# Designing a minibinder against 5-formyltetrahydrofolate cyclo-ligase

The binder covers a mixed surface on 5-formyltetrahydrofolate cyclo-ligase from Fusobacterium: a highly charged helix near the N-terminus, beside loops bearing both hydrophobic and basic side chains. It is a 67-residue minibinder that meets this surface with two helices.

Target sequence: MEKRIIRNQIREKRELLSSFEVKETSEKIMKNLLESRYFQEAQIIMSYMSFKNEIDTHKINEAILKAGKKLLLPRTIGKNEMEAVEYGKGFQKGAMGIEEPIGDRYNGRIDLIVVPGIVFDEAGNRIGFGRGYYDRFLENYLDSVKVSIAYDFQLVEKIEAEKHDKKVDIIFLKNNMIEVKKY

Starting binder: GRKFTPEERRRLQQILMAIFDAAFEEFREVMLRAGIATPEELKRIYNLQWYEFAEFAEDLLDELEEQ

In silico complex, binder last:
């Protein structure tokens, strides 16, 4: 209940952004990510296909390819489950109309995962779409570096984490980068 | 209840989202022609309602599998 309310409040704020604000913020966040050692050191990177007023990942995906790195993208494979697929053989429409990659399932190691979310806190907790796709997927990638990209208003003081929730390691913002403390 | 195959579930979800899109397009045309809302307001309404409908569609398919 509380997670759905917070998710909806943040979505409402995001939909007030102009096209210019989305573009400007996306470009600055992309620069911060691409200049980071996390991006530079990674060779196998999982990203995603942004849509609507989400921070734009399409240029990030192009930059991954231009750097000679392997780009992986998500494909759903039933209820609450997804797999990574190597980019290169085109796209198909997924269940929600969001483009999904065509190709073979990727089963190898992933160096960097760009994790989507609607709400984040400085401890690296996140609230996503509400179906647990990434929490389940990340169970198999505990050693991967997990990063998220977010508007400043997506950052809240505290999210109450549940047992199976997976954290991110870094959150890239328009003019800042939050590295989550590890104890 | 009987579970949908992954292909059946994907197709059913696509159909539901297509129904939403078609209905919203007609709504948009009426609102614009009447001068009641701006294109920017309608984009915001569409995006927010898209999320609500997508969640409803997933819940509906879950309920049908539970029967």
């Amino acid at each position: 209940m509380e997670k759905r309310i917070i998710r909806n409040q943040i979505r409402e704020k995001r939909e007030l952004l102009s096209s210019f604000e989305v573009k400007e913020t996306s470009e600055k966040i992309m620069k911060n990510l691409l200049e980071s050692r996390y991006f530079q050191e990674a060779q196998i990177i999982m990203s995603y296909m942004s849509f609507k007023n989400e921070i734009d990942t399409h240029k990030i995906n192009e930059a991954i390819l231009k750097a000679g790195k392997k780009l992986l993208l998500p494909r759903t494979i039933g209820k609450n489950e997804m797999e990574a697929v190597e980019y290169g053989k085109g796209f198909q429409k997924g269940a929600m109309g969001i483009e999904e990659p065509i190709g073979d399932r990727y089963n190898g190691r992933i160096d960097l995962i760009v994790v989507p979310g609607i709400v984040f806190d400085e401890a690296g907790n996140r609230i996503g779409f509400g179906r647990g796709y990434y929490d389940r997927f990340l169970e198999n990638y505990l050693d991967s570096v997990k990063v998220s990209i977010a508007y400043d208003f997506q950052l809240v003081e505290k999210i109450e984490a549940e047992k199976h929730d997976k954290k991110v390691d870094i959150i890239f913002l328009k003019n800042n980068m939050i590295e989550v403390k590890k104890y | 209840g009987r579970k949908f195959t992954p292909e059946e579930r994907r197709r059913l979800q696509q159909i539901l989202m297509a129904i939403f899109d078609a209905a919203f397009e007609e709504f948009r045309e009426v609102m614009l022609r009447a001068g009641i809302a701006t294109p920017e307001e309608l984009k915001r309404i569409y995006n927010l309602q898209w999320y609500e409908f997508a969640e409803f569609a997933e819940d509906l398919l879950d309920e049908l599998e539970e029967q």

All structures and outcomes here come from computational prediction and assessment of the interface, not from measurement. Each design edits the working design, the best so far, and is compared with it. Edited positions always belong to the binder, and the partners they contact belong to the target.

## The K93–M96 stretch and the interface flanks

What happens with Q14→Y in helix 1 and L48→K in helix 2?

Result: The design ranks worse. Glutamine hydrogen-bonds to the backbone of target K93 and G94, whereas tyrosine contacts only A95. Lysine trades leucine's packing against R11, E12 and E15 for a salt bridge to E12. Either loss could be responsible.

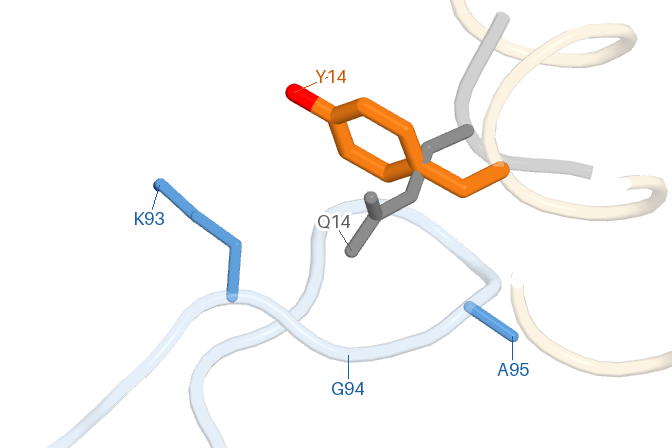
Q14→Y beside target K93, G94 and A95, with the old side chain gray, the new one orange and target residues blue. These views use one predicted model apiece and draw its polar contacts as dashes; the discussion ignores those that don't recur across predictions.

How does Q14→N fare alone?

Result: Predicted binding is unchanged. The shorter amide hydrogen-bonds to the backbone of target G94, M96 and G97, although binder R10, Q13 and Y51 each lose some packing. Either amide seems able to satisfy this exposed backbone. The working design keeps Q14.

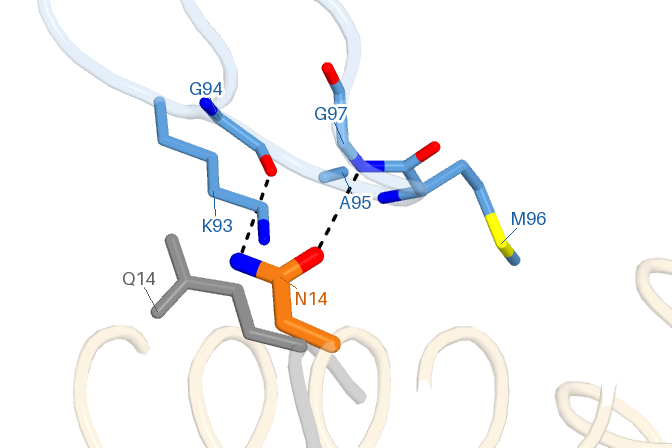
Q14→N with the target stretch from K93 to G97.

And L48→N on its own?

Result: It ranks about level. Asparagine retains only E15 of leucine's three partners on the target helix. Elsewhere, binder E55 gains a salt bridge to R7 and binder N47 loses its hydrogen bond to K52. Leucine appears dispensable, but stays.

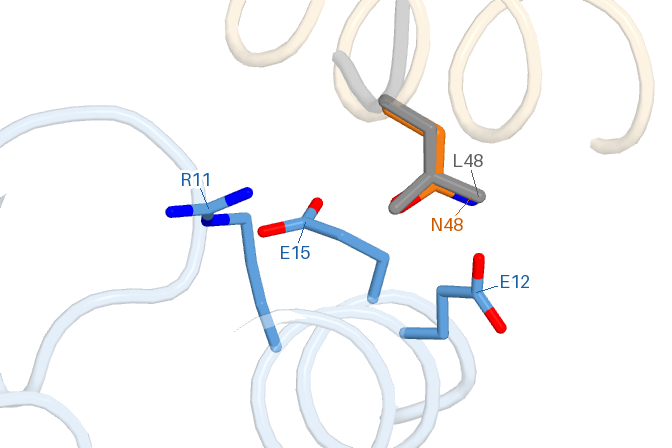
L48→N facing target R11, E12 and E15.

What follows from R9→K in helix 1 plus D62→E in helix 2?

Result: The design scores far below the working design, and its placement on the target becomes uncertain. R9 sits near the like charge of target R131, while D62 pairs with K79 and R131. Both edits preserve charge, and these contacts do not explain so large a fall.

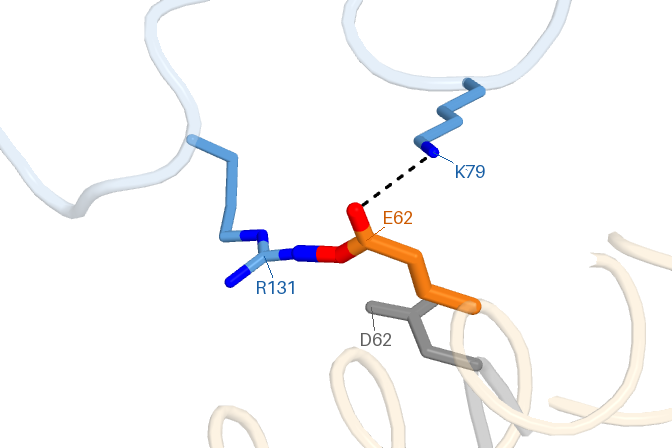
D62→E near target K79 and R131.

What does Q13→M do in helix 1?

Result: Predicted affinity rises, and the edit enters the working design. Methionine lies against target A95 and M96, just as glutamine does. Both partners are nonpolar, so a flexible hydrophobic chain probably suits them better than an amide that must give up water.

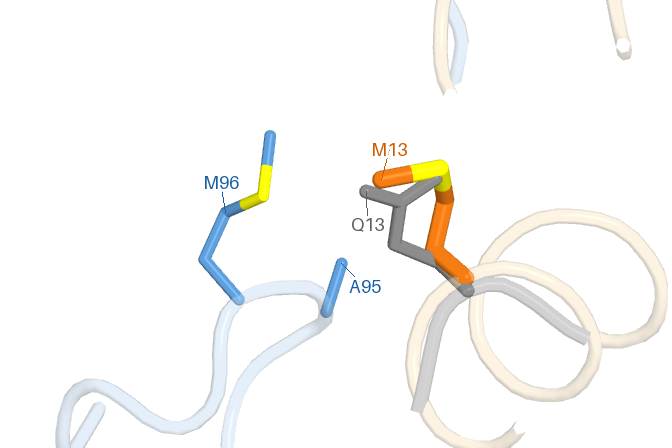
Q13→M against target A95 and M96.

## Helix 2, the target's arginines and M96

How does E55→I compare?

Result: It ranks worse. Salt bridges to target R4 and R7 give way to packing on F129, and new contacts from binder R9, E58 and D62 do not compensate. A branched hydrophobic side chain may sit poorly beside these arginines.

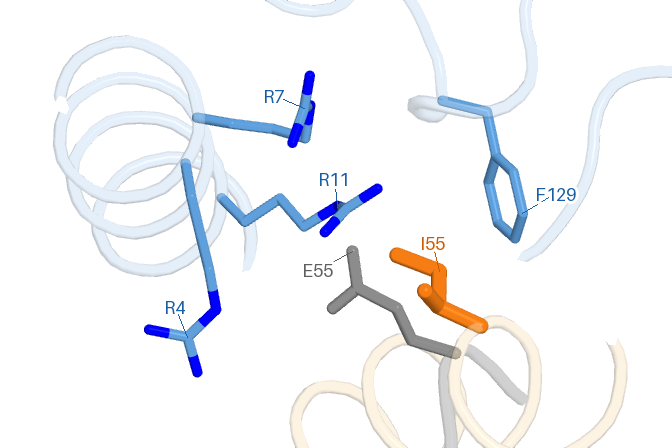
E55→I among target R4, R7, R11 and F129.

What about E55→A together with M17→F in helix 1?

Result: Predicted binding holds steady, and neither edit is kept. Phenylalanine takes over methionine's contact with target M96, alanine finds no lasting partner, and binder W50 picks up I98. The E55 salt bridges vanish here too, so either isoleucine carries its own penalty or F17 offsets the loss.

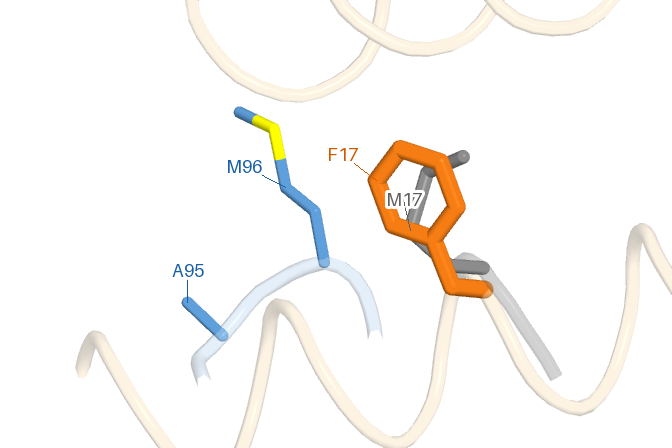
M17→F beside target A95 and M96.

Where do A54→L and E58→R leave the design?

Result: It ranks far worse, with no reliable binding pose. In the working design both positions rest on target M96, and E58 also pairs with R131. Leucine may crowd a small space, and arginine may repel R131, but their effects cannot be separated.

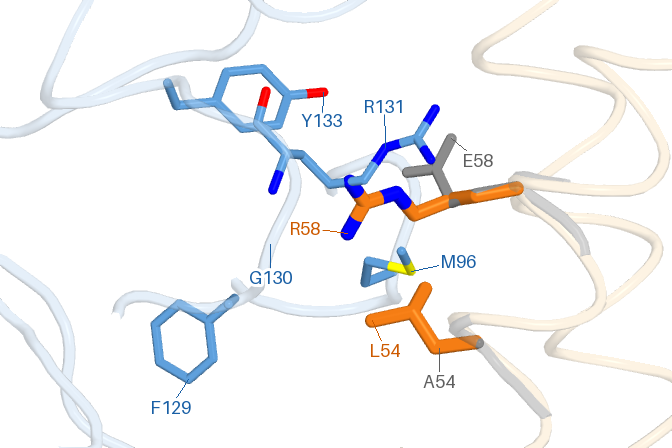
E58→R and A54→L, laid onto the earlier design's pose, with target M96, F129, G130, R131 and Y133.

What is the effect of E52→W?

Result: The ranking barely moves, and E52 stays. Glutamate's salt bridge to target R4 is lost, and the large ring only grazes N8. Binder D59 now pairs with R4, which may cover the loss.

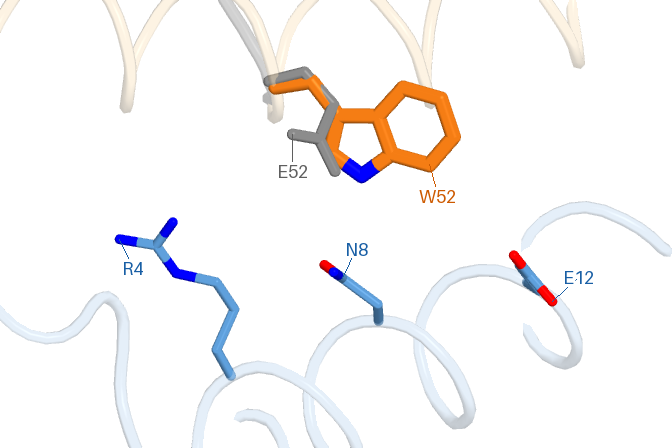
E52→W near target R4, N8 and E12.

## Helix 1 and the aromatic patch

How do R9→L and L48→Y perform together?

Result: Predicted binding is reduced. Leucine loses the arginine's contact with target K79, and tyrosine keeps only E12 of L48's partners. Binder R10 also shifts its hydrogen bonding from K93 to T76, and binder A54 leaves M96. Neither edit can be singled out.

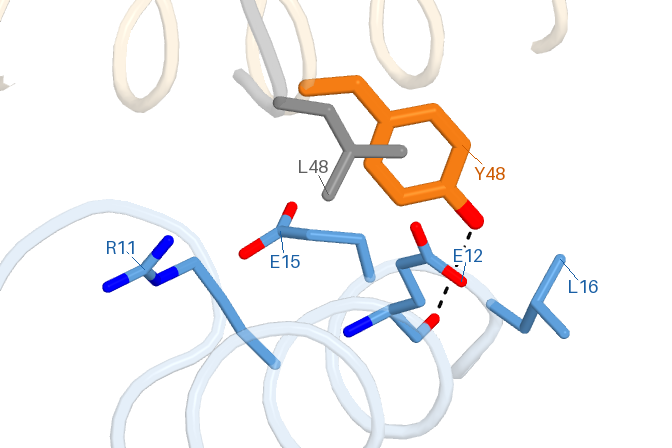
L48→Y facing target R11, E12, E15 and L16.

What does R10→L do alone?

Result: Predicted affinity falls sharply. Arginine hydrogen-bonds to the target K93 backbone, forms a salt bridge with E100 and lies against A95. Leucine offers only packing, on G94 and A95, and binder Q14 loses its hydrogen bonds to those two residues. The long, charged side chain appears to hold this whole network in place.

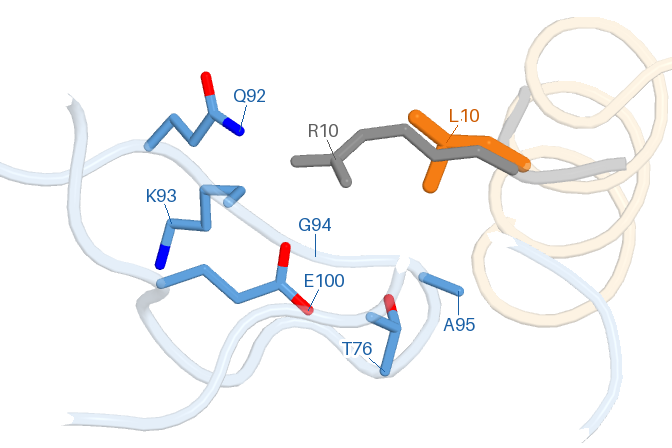
R10→L with target T76, Q92, K93, G94, A95 and E100.

What comes of reversing a charge with R9→D?

Result: The design scores about the same and is set aside. Aspartate still touches target K79 and turns the like-charge encounter with R131 into a salt bridge. However, binder D59 loses its own bridge to R131, and E52 its bridge to R4. Charge pairs seem to be exchanged with no net benefit.

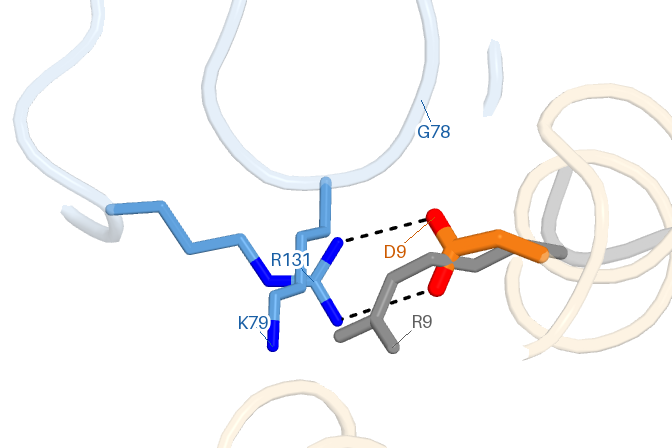
R9→D near target G78, K79 and R131.

How does the design respond to Q14→S and W50→V?

Result: It scores far below the working design, and no dependable pose emerges. Q14 normally bonds to the target backbone from K93 to A95, while W50 in helix 2 spans F51, K52 and M96. Shrinking both plausibly weakens the hold of both helices, though each edit's share is unknown.

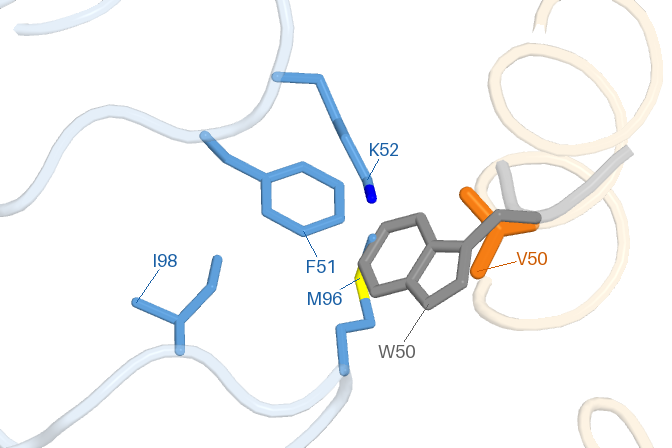
W50→V beside target F51, K52, M96 and I98.

What changes with E52→L and E58→D?

Result: Predicted binding is essentially unchanged, so neither is carried forward. Like tryptophan before it, leucine at 52 gives up target R4 and only brushes N8. The shorter acid at 58 keeps the R131 salt bridge but no longer reaches M96.

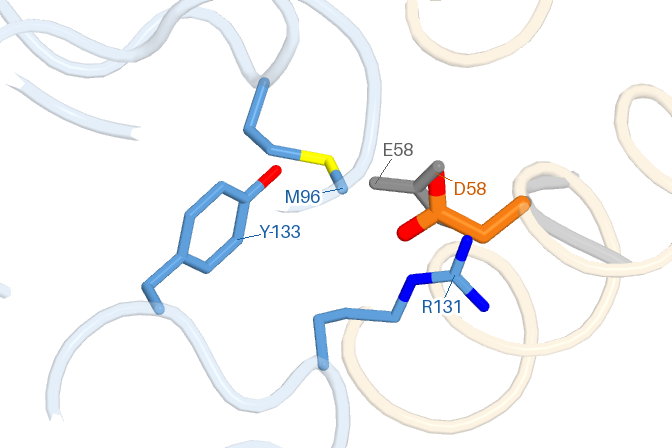
E58→D with target M96, R131 and Y133.

How about R9→M with D59→E?

Result: The pair ranks alongside the working design and is not kept. Methionine has no consistent partner, and glutamate exchanges the salt bridge to target R131 for a faint contact with R4. Binder K43 gains a hydrogen bond to S19 as N47 loses one to K52. Simply removing the charge at 9 shows no benefit here.

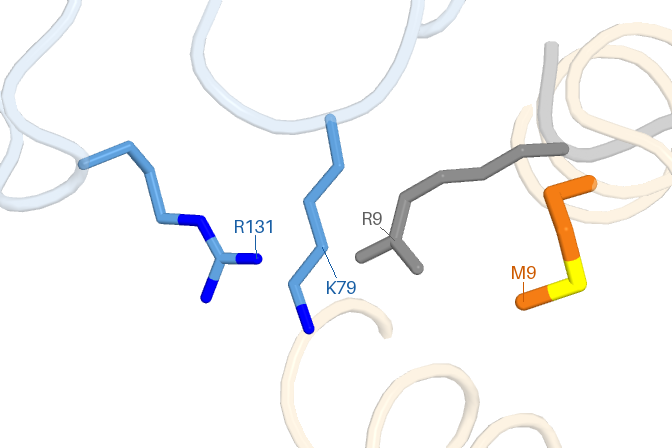
R9→M near target K79 and R131.

What is the outcome of R10→V with W50→H?

Result: The design ranks worse. Valine loses the bonds to target K93 and E100 and scarcely reaches A95. Histidine retains F51 and K52, adding a hydrogen bond to the latter, but loses M96, as does binder M13. The decline fits the earlier loss of R10, although histidine may contribute.

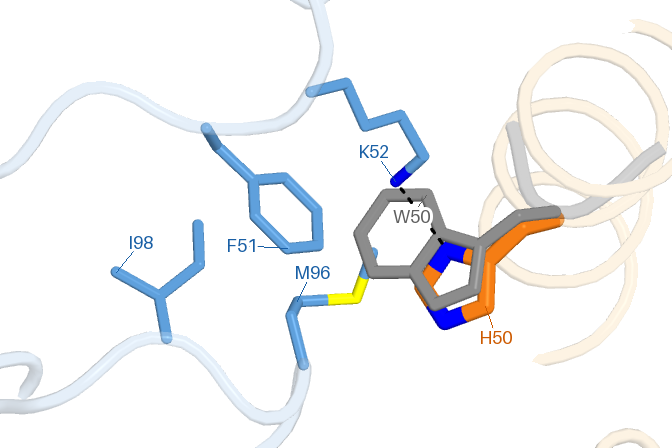
W50→H beside target F51, K52, M96 and I98.

## Around K79 and R131

What does R9→W do?

Result: Predicted binding is improved, and W9 joins the working design. Tryptophan keeps the contact with target K79, adds G78 and removes the positive charge near R131. Aspartate also removes that charge without a gain, so the likelier cause is the broad ring lying across the loop, where glycine leaves the backbone accessible.

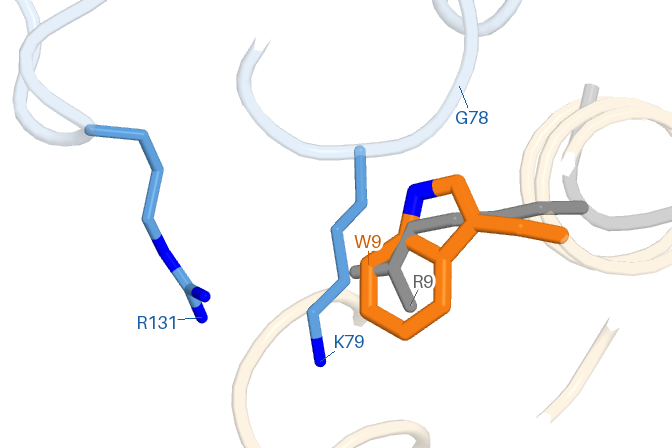
R9→W with target G78, K79 and R131.

How do F27→Y in helix 1 and E58→M in helix 2 compare?

Result: The design scores above the working design, and both edits are kept. Position 27 has no persistent target contact with either ring. Methionine at 58 gives up M96 and the R131 salt bridge, but packs against F129 and R131. Hydrophobic contact with the ring and the arginine's stem could explain the gain, though an indirect effect of Y27 remains possible.

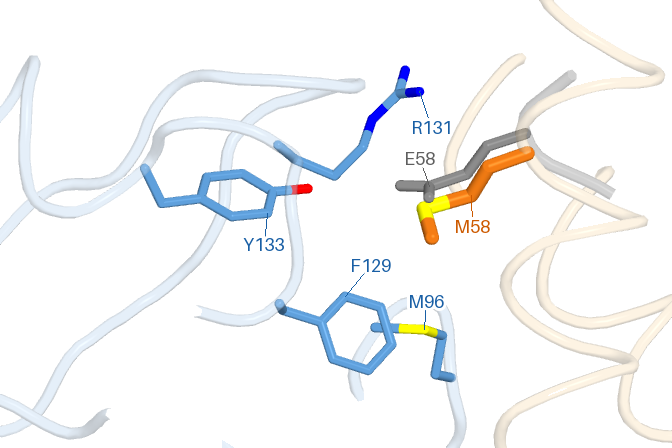
E58→M among target M96, F129, R131 and Y133.

## The whole interface

The best design carries R9→W, Q13→M, F27→Y and E58→M. It ranks far better than the start, and its interface is predicted with confidence.

Final binder: GRKFTPEEWRRLMQILMAIFDAAFEEYREVMLRAGIATPEELKRIYNLQWYEFAEFAMDLLDELEEQ

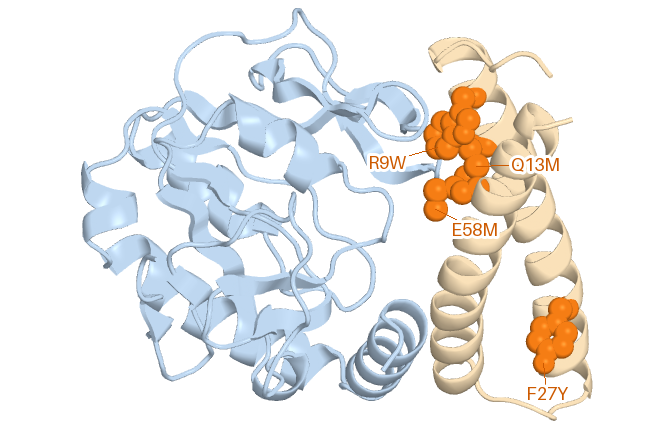
The final complex, with the target pale blue, the binder pale orange and side chains that differ from the start as orange spheres.

## What this target wants from a binder

On helix 1, the predictions favor arginine at 10, reaching target E100 and the K93 backbone, and an amide at 14 for the backbone around G94. Beside these polar anchors they favor nonpolar packing: tryptophan at 9 over target G78 and K79, and methionine at 13 against A95 and M96.

On helix 2, binder W50 and Y51 cover target F51, K52 and F129 in the final model, although W50 is edited only in pairs and Y51 is untested. Methionine at 58 is favored in combination with Y27. Acids at 55, 59 and 62 meet the target's basic rim of R4, R7, R11, K79 and R131, but an extra salt bridge does not reliably raise predicted affinity. Position 52 is permissive, and 48 accepts asparagine.

The predictions argue against aliphatic replacements for R10 and against isoleucine at 55. They also warn against shrinking 14 and 50 together, combining leucine at 54 with arginine at 58, and assuming that charge-preserving swaps at 9 and 62 are harmless.